# Nanobody swaps against the quinol monooxygenase YgiN

The binder covered a patch of the bacterial quinol monooxygenase YgiN made up of a helical stretch, a short strand and the loops beside them. All structures and outcomes here were predicted by computation, and none came from a binding experiment.

Target: MVKLAILAKLEAKPGKENELAELLINALPLVQQELGTVSWYALKLGPTTFGIFDTFESEESRQTHLSGKLVAALMSAADDLFEPEPSIELAEIIAFK

Starting nanobody: QVQLQESGGGLVQAGGSLRLSCAVSGSNIFVPLMGWYRQAPGKQREFVASILRDGDTNYRDSVKGRFTISRDNAKNTVYLQMNSLKPEDTAVYYCNALIEDLDGGDAATFYWGQGTQVTVSS

Residues are numbered sequentially along each chain, not by an antibody scheme. In the starting model, the binder's CDR1 and CDR2 loops lay over the target from Gln63 to Met75. Its CDR3 ran along the target strand from Ile88 to Leu90, and its framework reached the target's Met75, Ser76, Asp79 and Glu85. Each mutant was made from, and compared with, the best design so far, called the parent.

## 1. Phe30Gln and Phe110Asn

This mutant was strongly disfavored by the calculation. In the parent, Phe30 of CDR1 rested on the target's Gln63, and Phe110 of CDR3 on its Glu85 and Pro86. With both rings replaced by amides, no reliable binding pose emerged. Lost nonpolar packing was a plausible cause, though neither swap could be singled out.

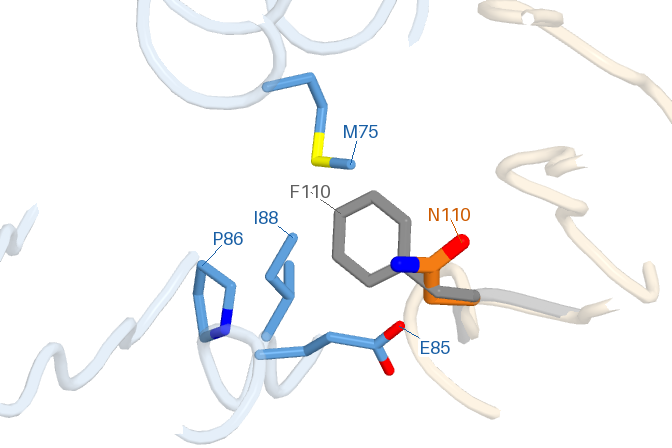
Phe110Asn overlaid on the parent's pose near target Met75, Glu85, Pro86 and Ile88, with the old side chain gray, the new one orange and target residues blue. Throughout, dashed lines are the polar contacts of just the one model drawn; the text goes by what most predictions agree on, which may be fewer bonds.

## 2. Leu98Pro and Glu100Thr

The calculation heavily disfavored these CDR3 swaps. Leu98 had touched the target's Ile88, while Glu100 lay against its Leu90 and near the like charge of its Glu59. The mutant could not be placed with confidence. Proline restricts the backbone and lacks an amide hydrogen, so it may have distorted the loop, but threonine's share was unknown.

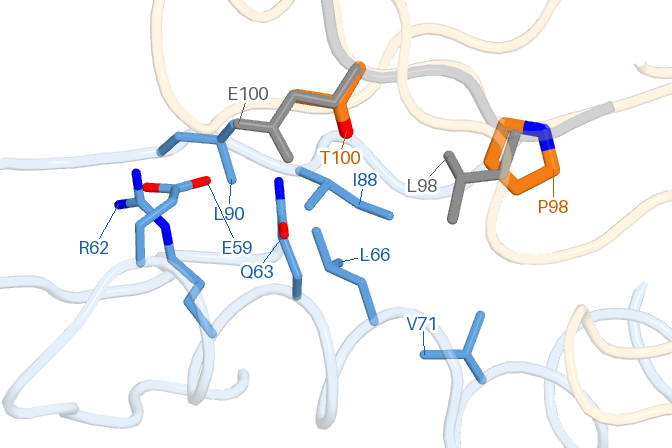
Leu98Pro and Glu100Thr overlaid on the parent's pose near target Glu59, Leu66, Ile88 and Leu90.

## 3. Phe110Tyr

Tyrosine at this CDR3 position was disfavored. The ring kept the target's Pro86, left its Glu85 and met its Met75 and Ile88. The added hydroxyl found no hydrogen bond to the target and may have been costly in such nonpolar company.

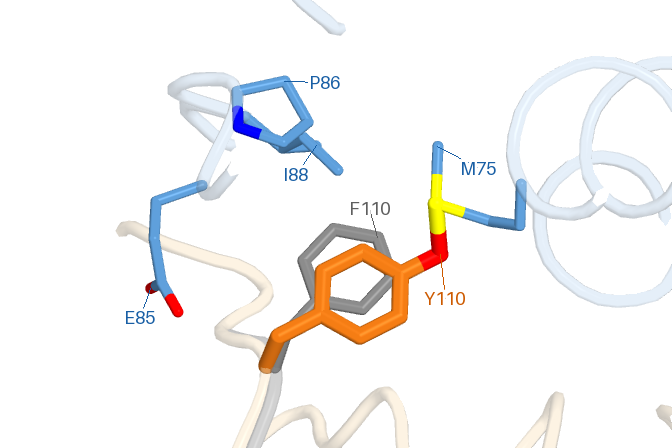
Phe110Tyr with target Met75, Glu85, Pro86 and Ile88.

## 4. Ala107Gln

The calculation was indifferent to this CDR3 swap. Glutamine, like alanine, only grazed the target's Ile88, Glu89 and Leu90, which suggested a side chain pointing away from the surface. The binder's Ala108 lost its contact with the target's Leu66 at no evident cost.

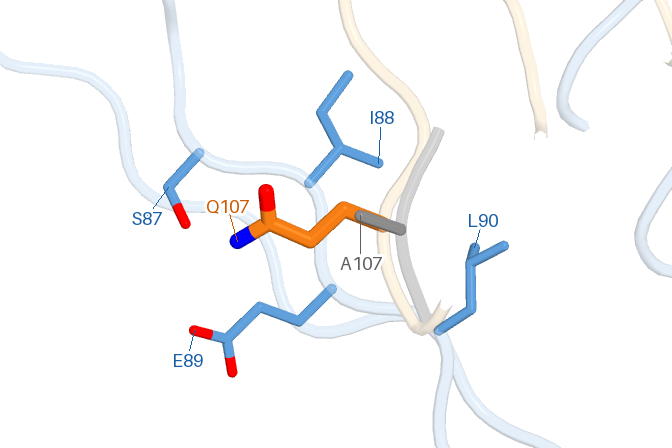
Ala107Gln beside target Ile88, Glu89 and Leu90.

## 5. Leu52Tyr

This CDR2 swap was sharply disfavored. Leucine had fitted against the target's Ser67, Gly68 and Ala72, and with tyrosine the pose became uncertain. Such small residues let a partner come close to the backbone, probably leaving too little room for a rigid ring.

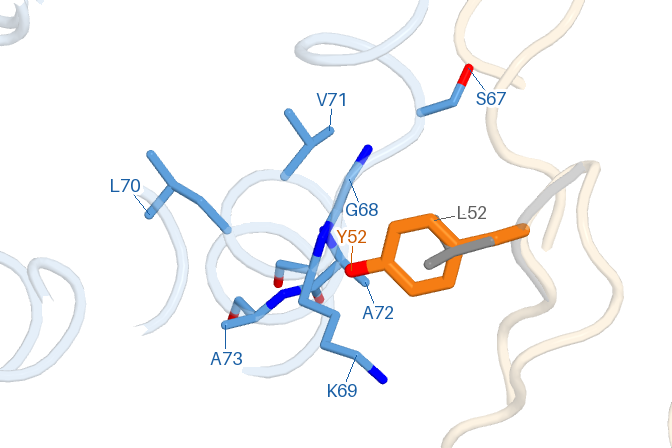
Leu52Tyr overlaid on the parent's pose near target Ser67, Gly68 and Ala72.

## 6. Asn58Thr and Glu100Val

The calculation favored this mutant, and it became the parent. In CDR2, Thr58 brushed the target's Ala72 just as asparagine had. In CDR3, Val100 kept the contact with the target's Leu90 without holding a negative charge near its Glu59. Relief of that repulsion seemed the likeliest explanation, although neither swap was tried alone. The binder's Ala108 also came away from the target's Leu66.

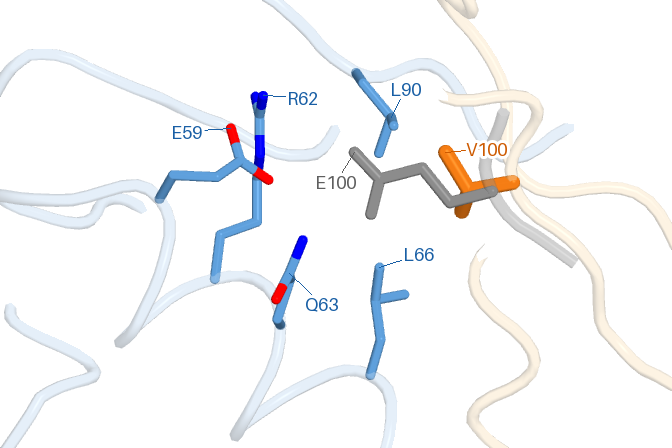
Glu100Val with target Glu59, Arg62, Gln63, Leu66 and Leu90.

## 7. Pro32Tyr and Leu33Asp

These CDR1 swaps were disfavored by a wide margin. Pro32 had sat on the target's Leu66 and Ser67, and Leu33 on its Val71, Ala72 and Met75. No dependable pose remained. Burying a carboxylate on that hydrophobic patch could have been responsible, as could replacing a compact proline with a large ring.

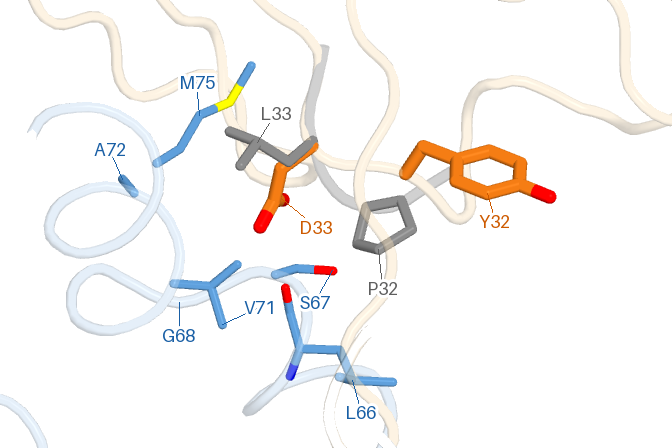
Pro32Tyr and Leu33Asp overlaid on the parent's pose near target Leu66, Ser67, Val71, Ala72 and Met75.

## 8. Asp106Val

This swap was neither favored nor disfavored, and the parent was kept. The CDR3 residue made a backbone-to-backbone hydrogen bond with the target's Leu90 both before and after, a bond that needed no help from the side chain.

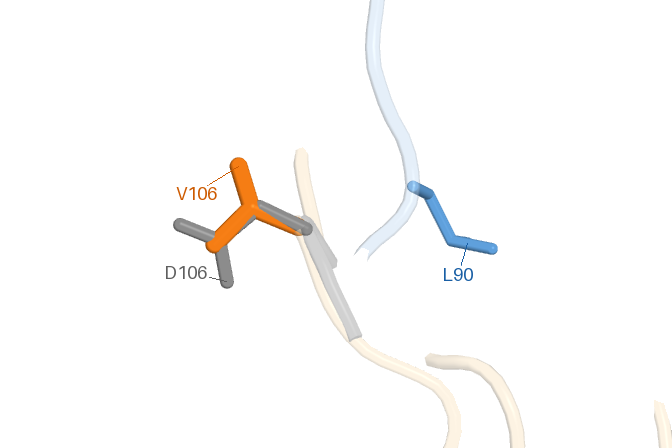
Asp106Val beside target Leu90.

## 9. Leu98Ile

The calculation showed no real preference between these isomers in CDR3. In this parent, leucine only skimmed the target's Leu66, Val71 and Ile88, whereas isoleucine settled on its Met75. The binder's Phe30 also gained the target's Leu66, and Phe110 gained its Ile88. The extra contacts brought no clear advantage, so leucine stayed.

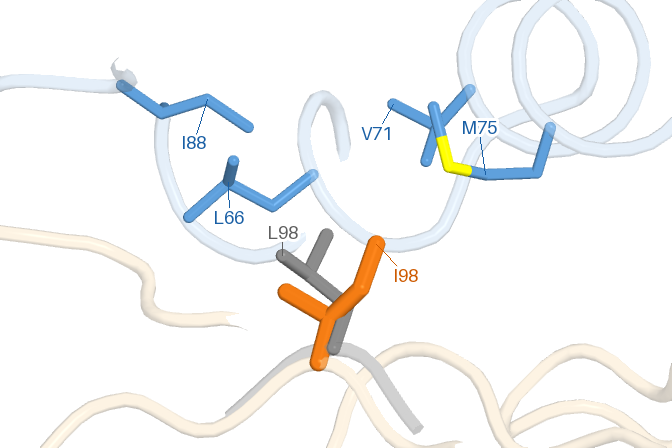
Leu98Ile among target Leu66, Val71, Met75 and Ile88.

## 10. Met34Tyr and Leu52Trp

The pair was strongly disfavored by the calculation. Met34 of CDR1 had only just reached the target's Met75, while Leu52 of CDR2 covered its Ser67, Gly68 and Ala72. The mutant's placement was unreliable. Crowding at position 52 would agree with mutant 5, though Tyr34 may have contributed.

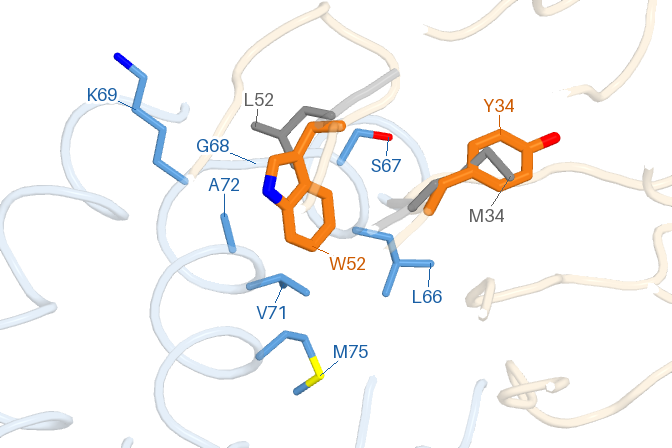
Met34Tyr and Leu52Trp with target Ser67, Gly68, Ala72 and Met75.

## 11. Phe110Lys

The calculation disfavored lysine here in CDR3. Phenylalanine had lain on the target's Pro86, but lysine made only glancing contact with its Met75, Ala78 and Glu85 and formed no salt bridge. New contacts from the binder's Phe30 to the target's Leu66, and from Leu52 to its Lys69, did not compensate. As with tyrosine, a more polar side chain seemed to suit the site less well.

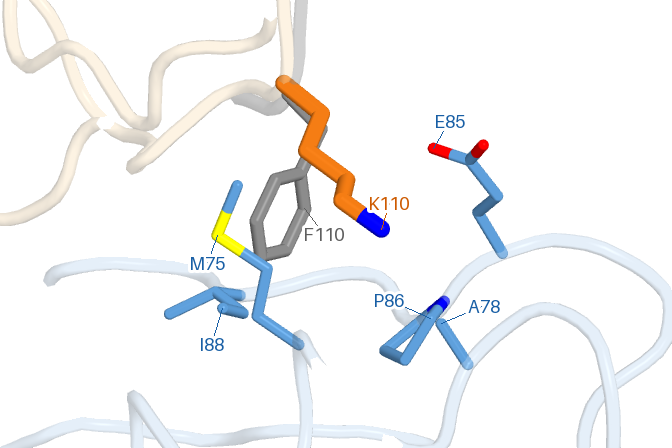
Phe110Lys with target Met75, Ala78, Glu85, Pro86 and Ile88.

## 12. Leu33Trp

Tryptophan in CDR1 was favored, and this mutant became the parent, keeping Thr58 and Val100. Leucine had touched the target's Val71, Ala72 and Met75, and the indole lay on Val71 and Met75 alone. In CDR3, Leu98 and Phe110 now pressed on the target's Ile88, and Ala108 regained its Leu66. The broad ring may have covered the hydrophobic patch better and helped seat the neighboring loop.

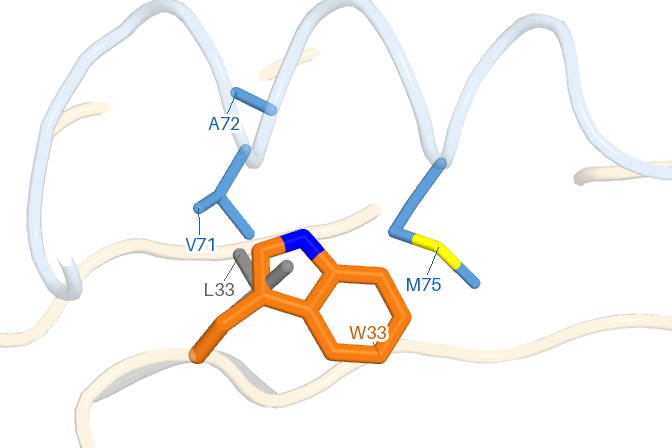
Leu33Trp over target Val71, Ala72 and Met75.

## 13. Trp33Ile and Arg53Ala

This combination was disfavored by the calculation. Ile33 in CDR1 reached the target's Val71, Ala72 and Met75, much as leucine once had, and position 53 in CDR2 stayed at the fringe of its Ser67. The binder's Tyr37 and Asn96 gained packing on the target's Met75, but Ala108 lost its hold on Leu66 and Phe110 its hold on Ile88. Removing the indole probably undid the earlier benefit, though Arg53Ala could not be ruled out.

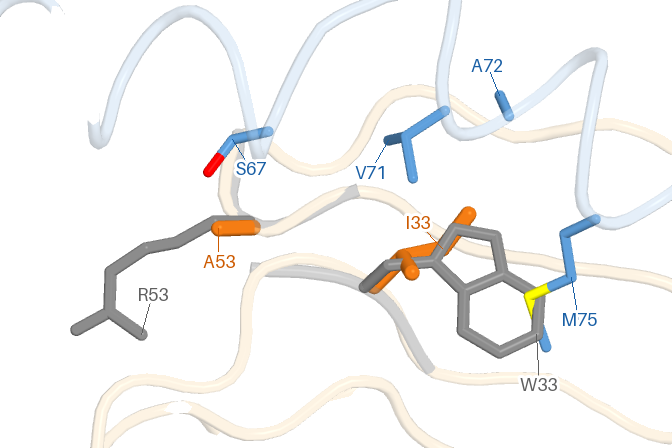
Trp33Ile and Arg53Ala with target Ser67, Val71, Ala72 and Met75.

## 14. Leu52Gly

Glycine came out about level with the parent and was not adopted. Leucine's CDR2 contacts with the target's Ser67, Gly68 and Ala72 shrank to a faint touch on Ser67, and the binder's Ala108 left the target's Leu66. Position 52 apparently tolerated empty space much better than extra bulk.

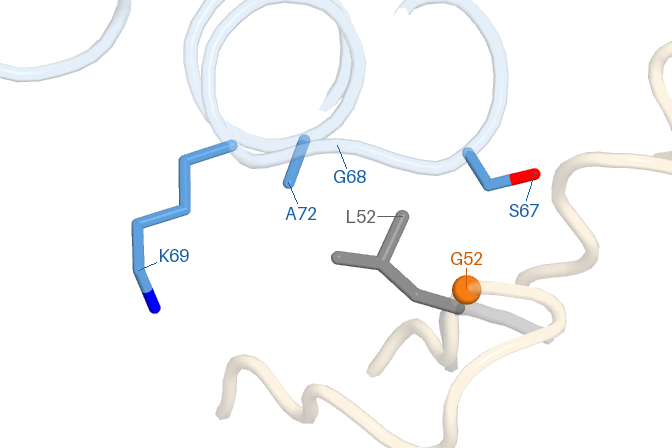
Leu52Gly beside target Ser67, Gly68, Lys69 and Ala72.

## 15. Ala107Pro and Phe110Tyr

Together, these CDR3 swaps were heavily disfavored. Ala107 had lain loosely along the target strand, and Phe110 against the target's Met75, Glu85, Pro86 and Ile88. No trustworthy pose was found. Tyrosine alone had been less damaging in an earlier parent, so proline may have added strain between the binder's residues 106 and 108, whose backbones bonded to that strand.

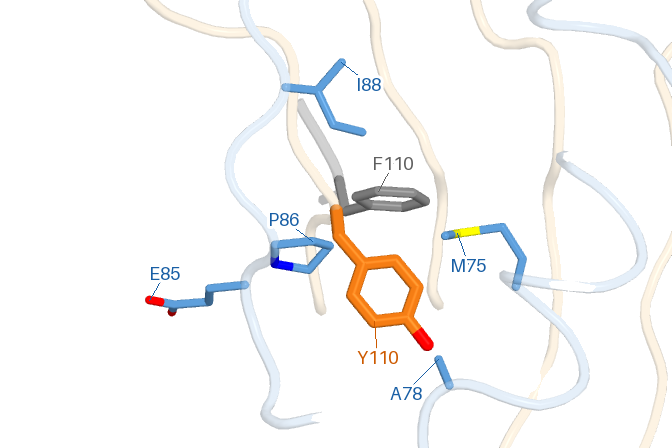
Phe110Tyr with target Met75, Ala78, Glu85, Pro86 and Ile88.

## 16. Ile29Leu and Gly104Ile

The calculation registered little change, and the parent stood. Neither position 29 in CDR1 nor position 104 in CDR3 had a lasting contact with the target, before or after. The target's Leu66 gained the binder's Phe30 and lost its Ala108.

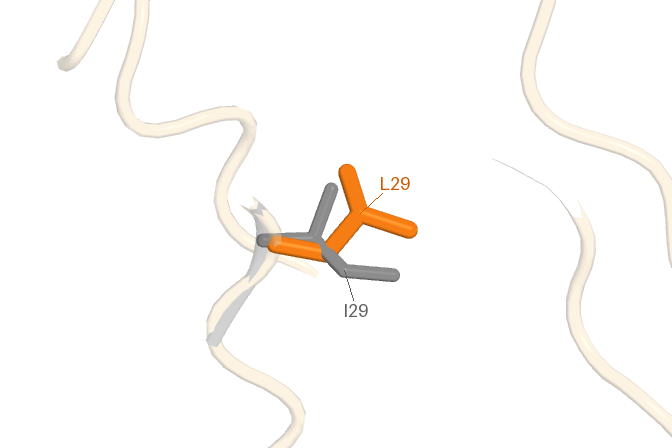
Ile29Leu, with no target residue near enough to be drawn.

## 17. Leu52Tyr and Asp56Pro

The calculation strongly disfavored this CDR2 pair. Leu52 had rested on the target's Ser67, Gly68 and Ala72, and Asp56 formed a salt bridge with its Lys69. The mutant had no well-defined pose. Proline could not make that bridge, but tyrosine alone had been enough to upset the starting design, so the bridge's worth remained unclear.

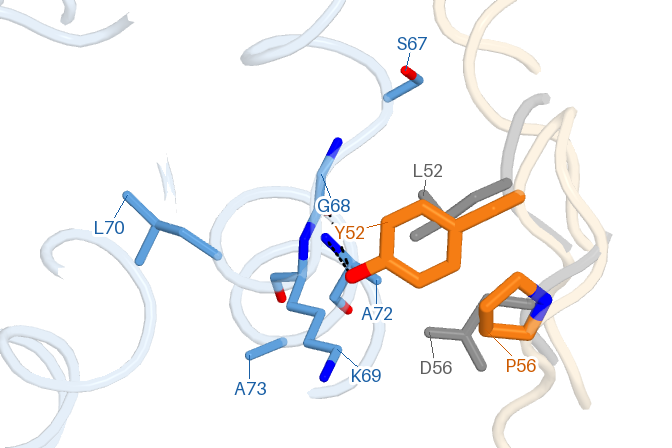
Leu52Tyr and Asp56Pro with target Ser67, Gly68, Lys69 and Ala72.

## 18. Gly105Arg

Arginine in CDR3 was no more favored than glycine, nor less, and was not kept. Glycine had scarcely met the target's Leu90, whereas arginine lay against its Glu59 and formed a salt bridge. The contacts did not explain why this brought no gain.

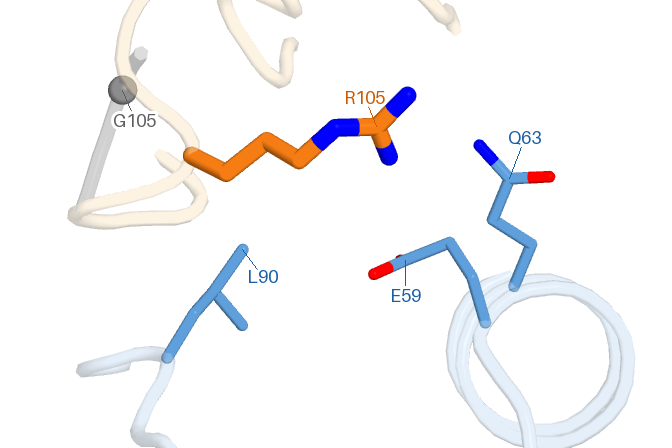
Gly105Arg with target Glu59, Gln63 and Leu90.

## The resulting design

Mutant 12, carrying Leu33Trp, Asn58Thr and Glu100Val, was the best overall. The calculation favored it by a large margin over the starting nanobody, and its interface was predicted with confidence.

Final nanobody: QVQLQESGGGLVQAGGSLRLSCAVSGSNIFVPWMGWYRQAPGKQREFVASILRDGDTTYRDSVKGRFTISRDNAKNTVYLQMNSLKPEDTAVYYCNALIVDLDGGDAATFYWGQGTQVTVSS

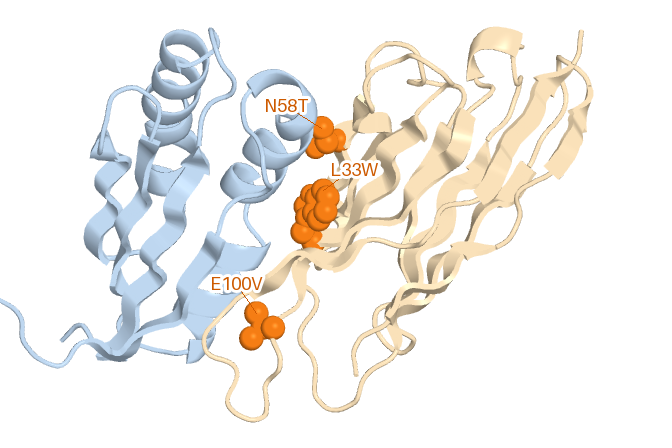
The whole final complex, with the target pale blue, the binder pale orange and side chains that differ from the start shown as orange spheres.

## What the predictions favored on this target

The predictions favored nonpolar cover for the target's Val71, Met75, Pro86 and Ile88. Tryptophan was the best residue tried at binder position 33, phenylalanine was preferred at 110, and leucine or isoleucine served at 98. At binder position 100, between the target's Leu90 and Glu59, uncharged valine appeared preferable to glutamate, although it arrived together with Thr58.

Binder residues 106 and 108 paired with the target strand through their backbones, and side chains at 106 and 107 had some freedom. The binder's Phe30, Pro32 and Asp56 held the target's Gln63, Leu66 and Ser67, and Lys69, respectively, while framework Tyr37, Gln44, Phe47 and Trp112 supplied hydrogen bonds to its Met75, Asp79 and Glu85. None of these was swapped alone, so their individual importance stayed open.

The predictions argued against a large ring at binder position 52, where leucine or glycine fitted, and against polar replacements for Phe110. On the weaker evidence of paired swaps, they also disfavored aspartate at binder position 33 and proline at 98 or 107. Added contacts, even a new salt bridge, did not by themselves improve predicted binding.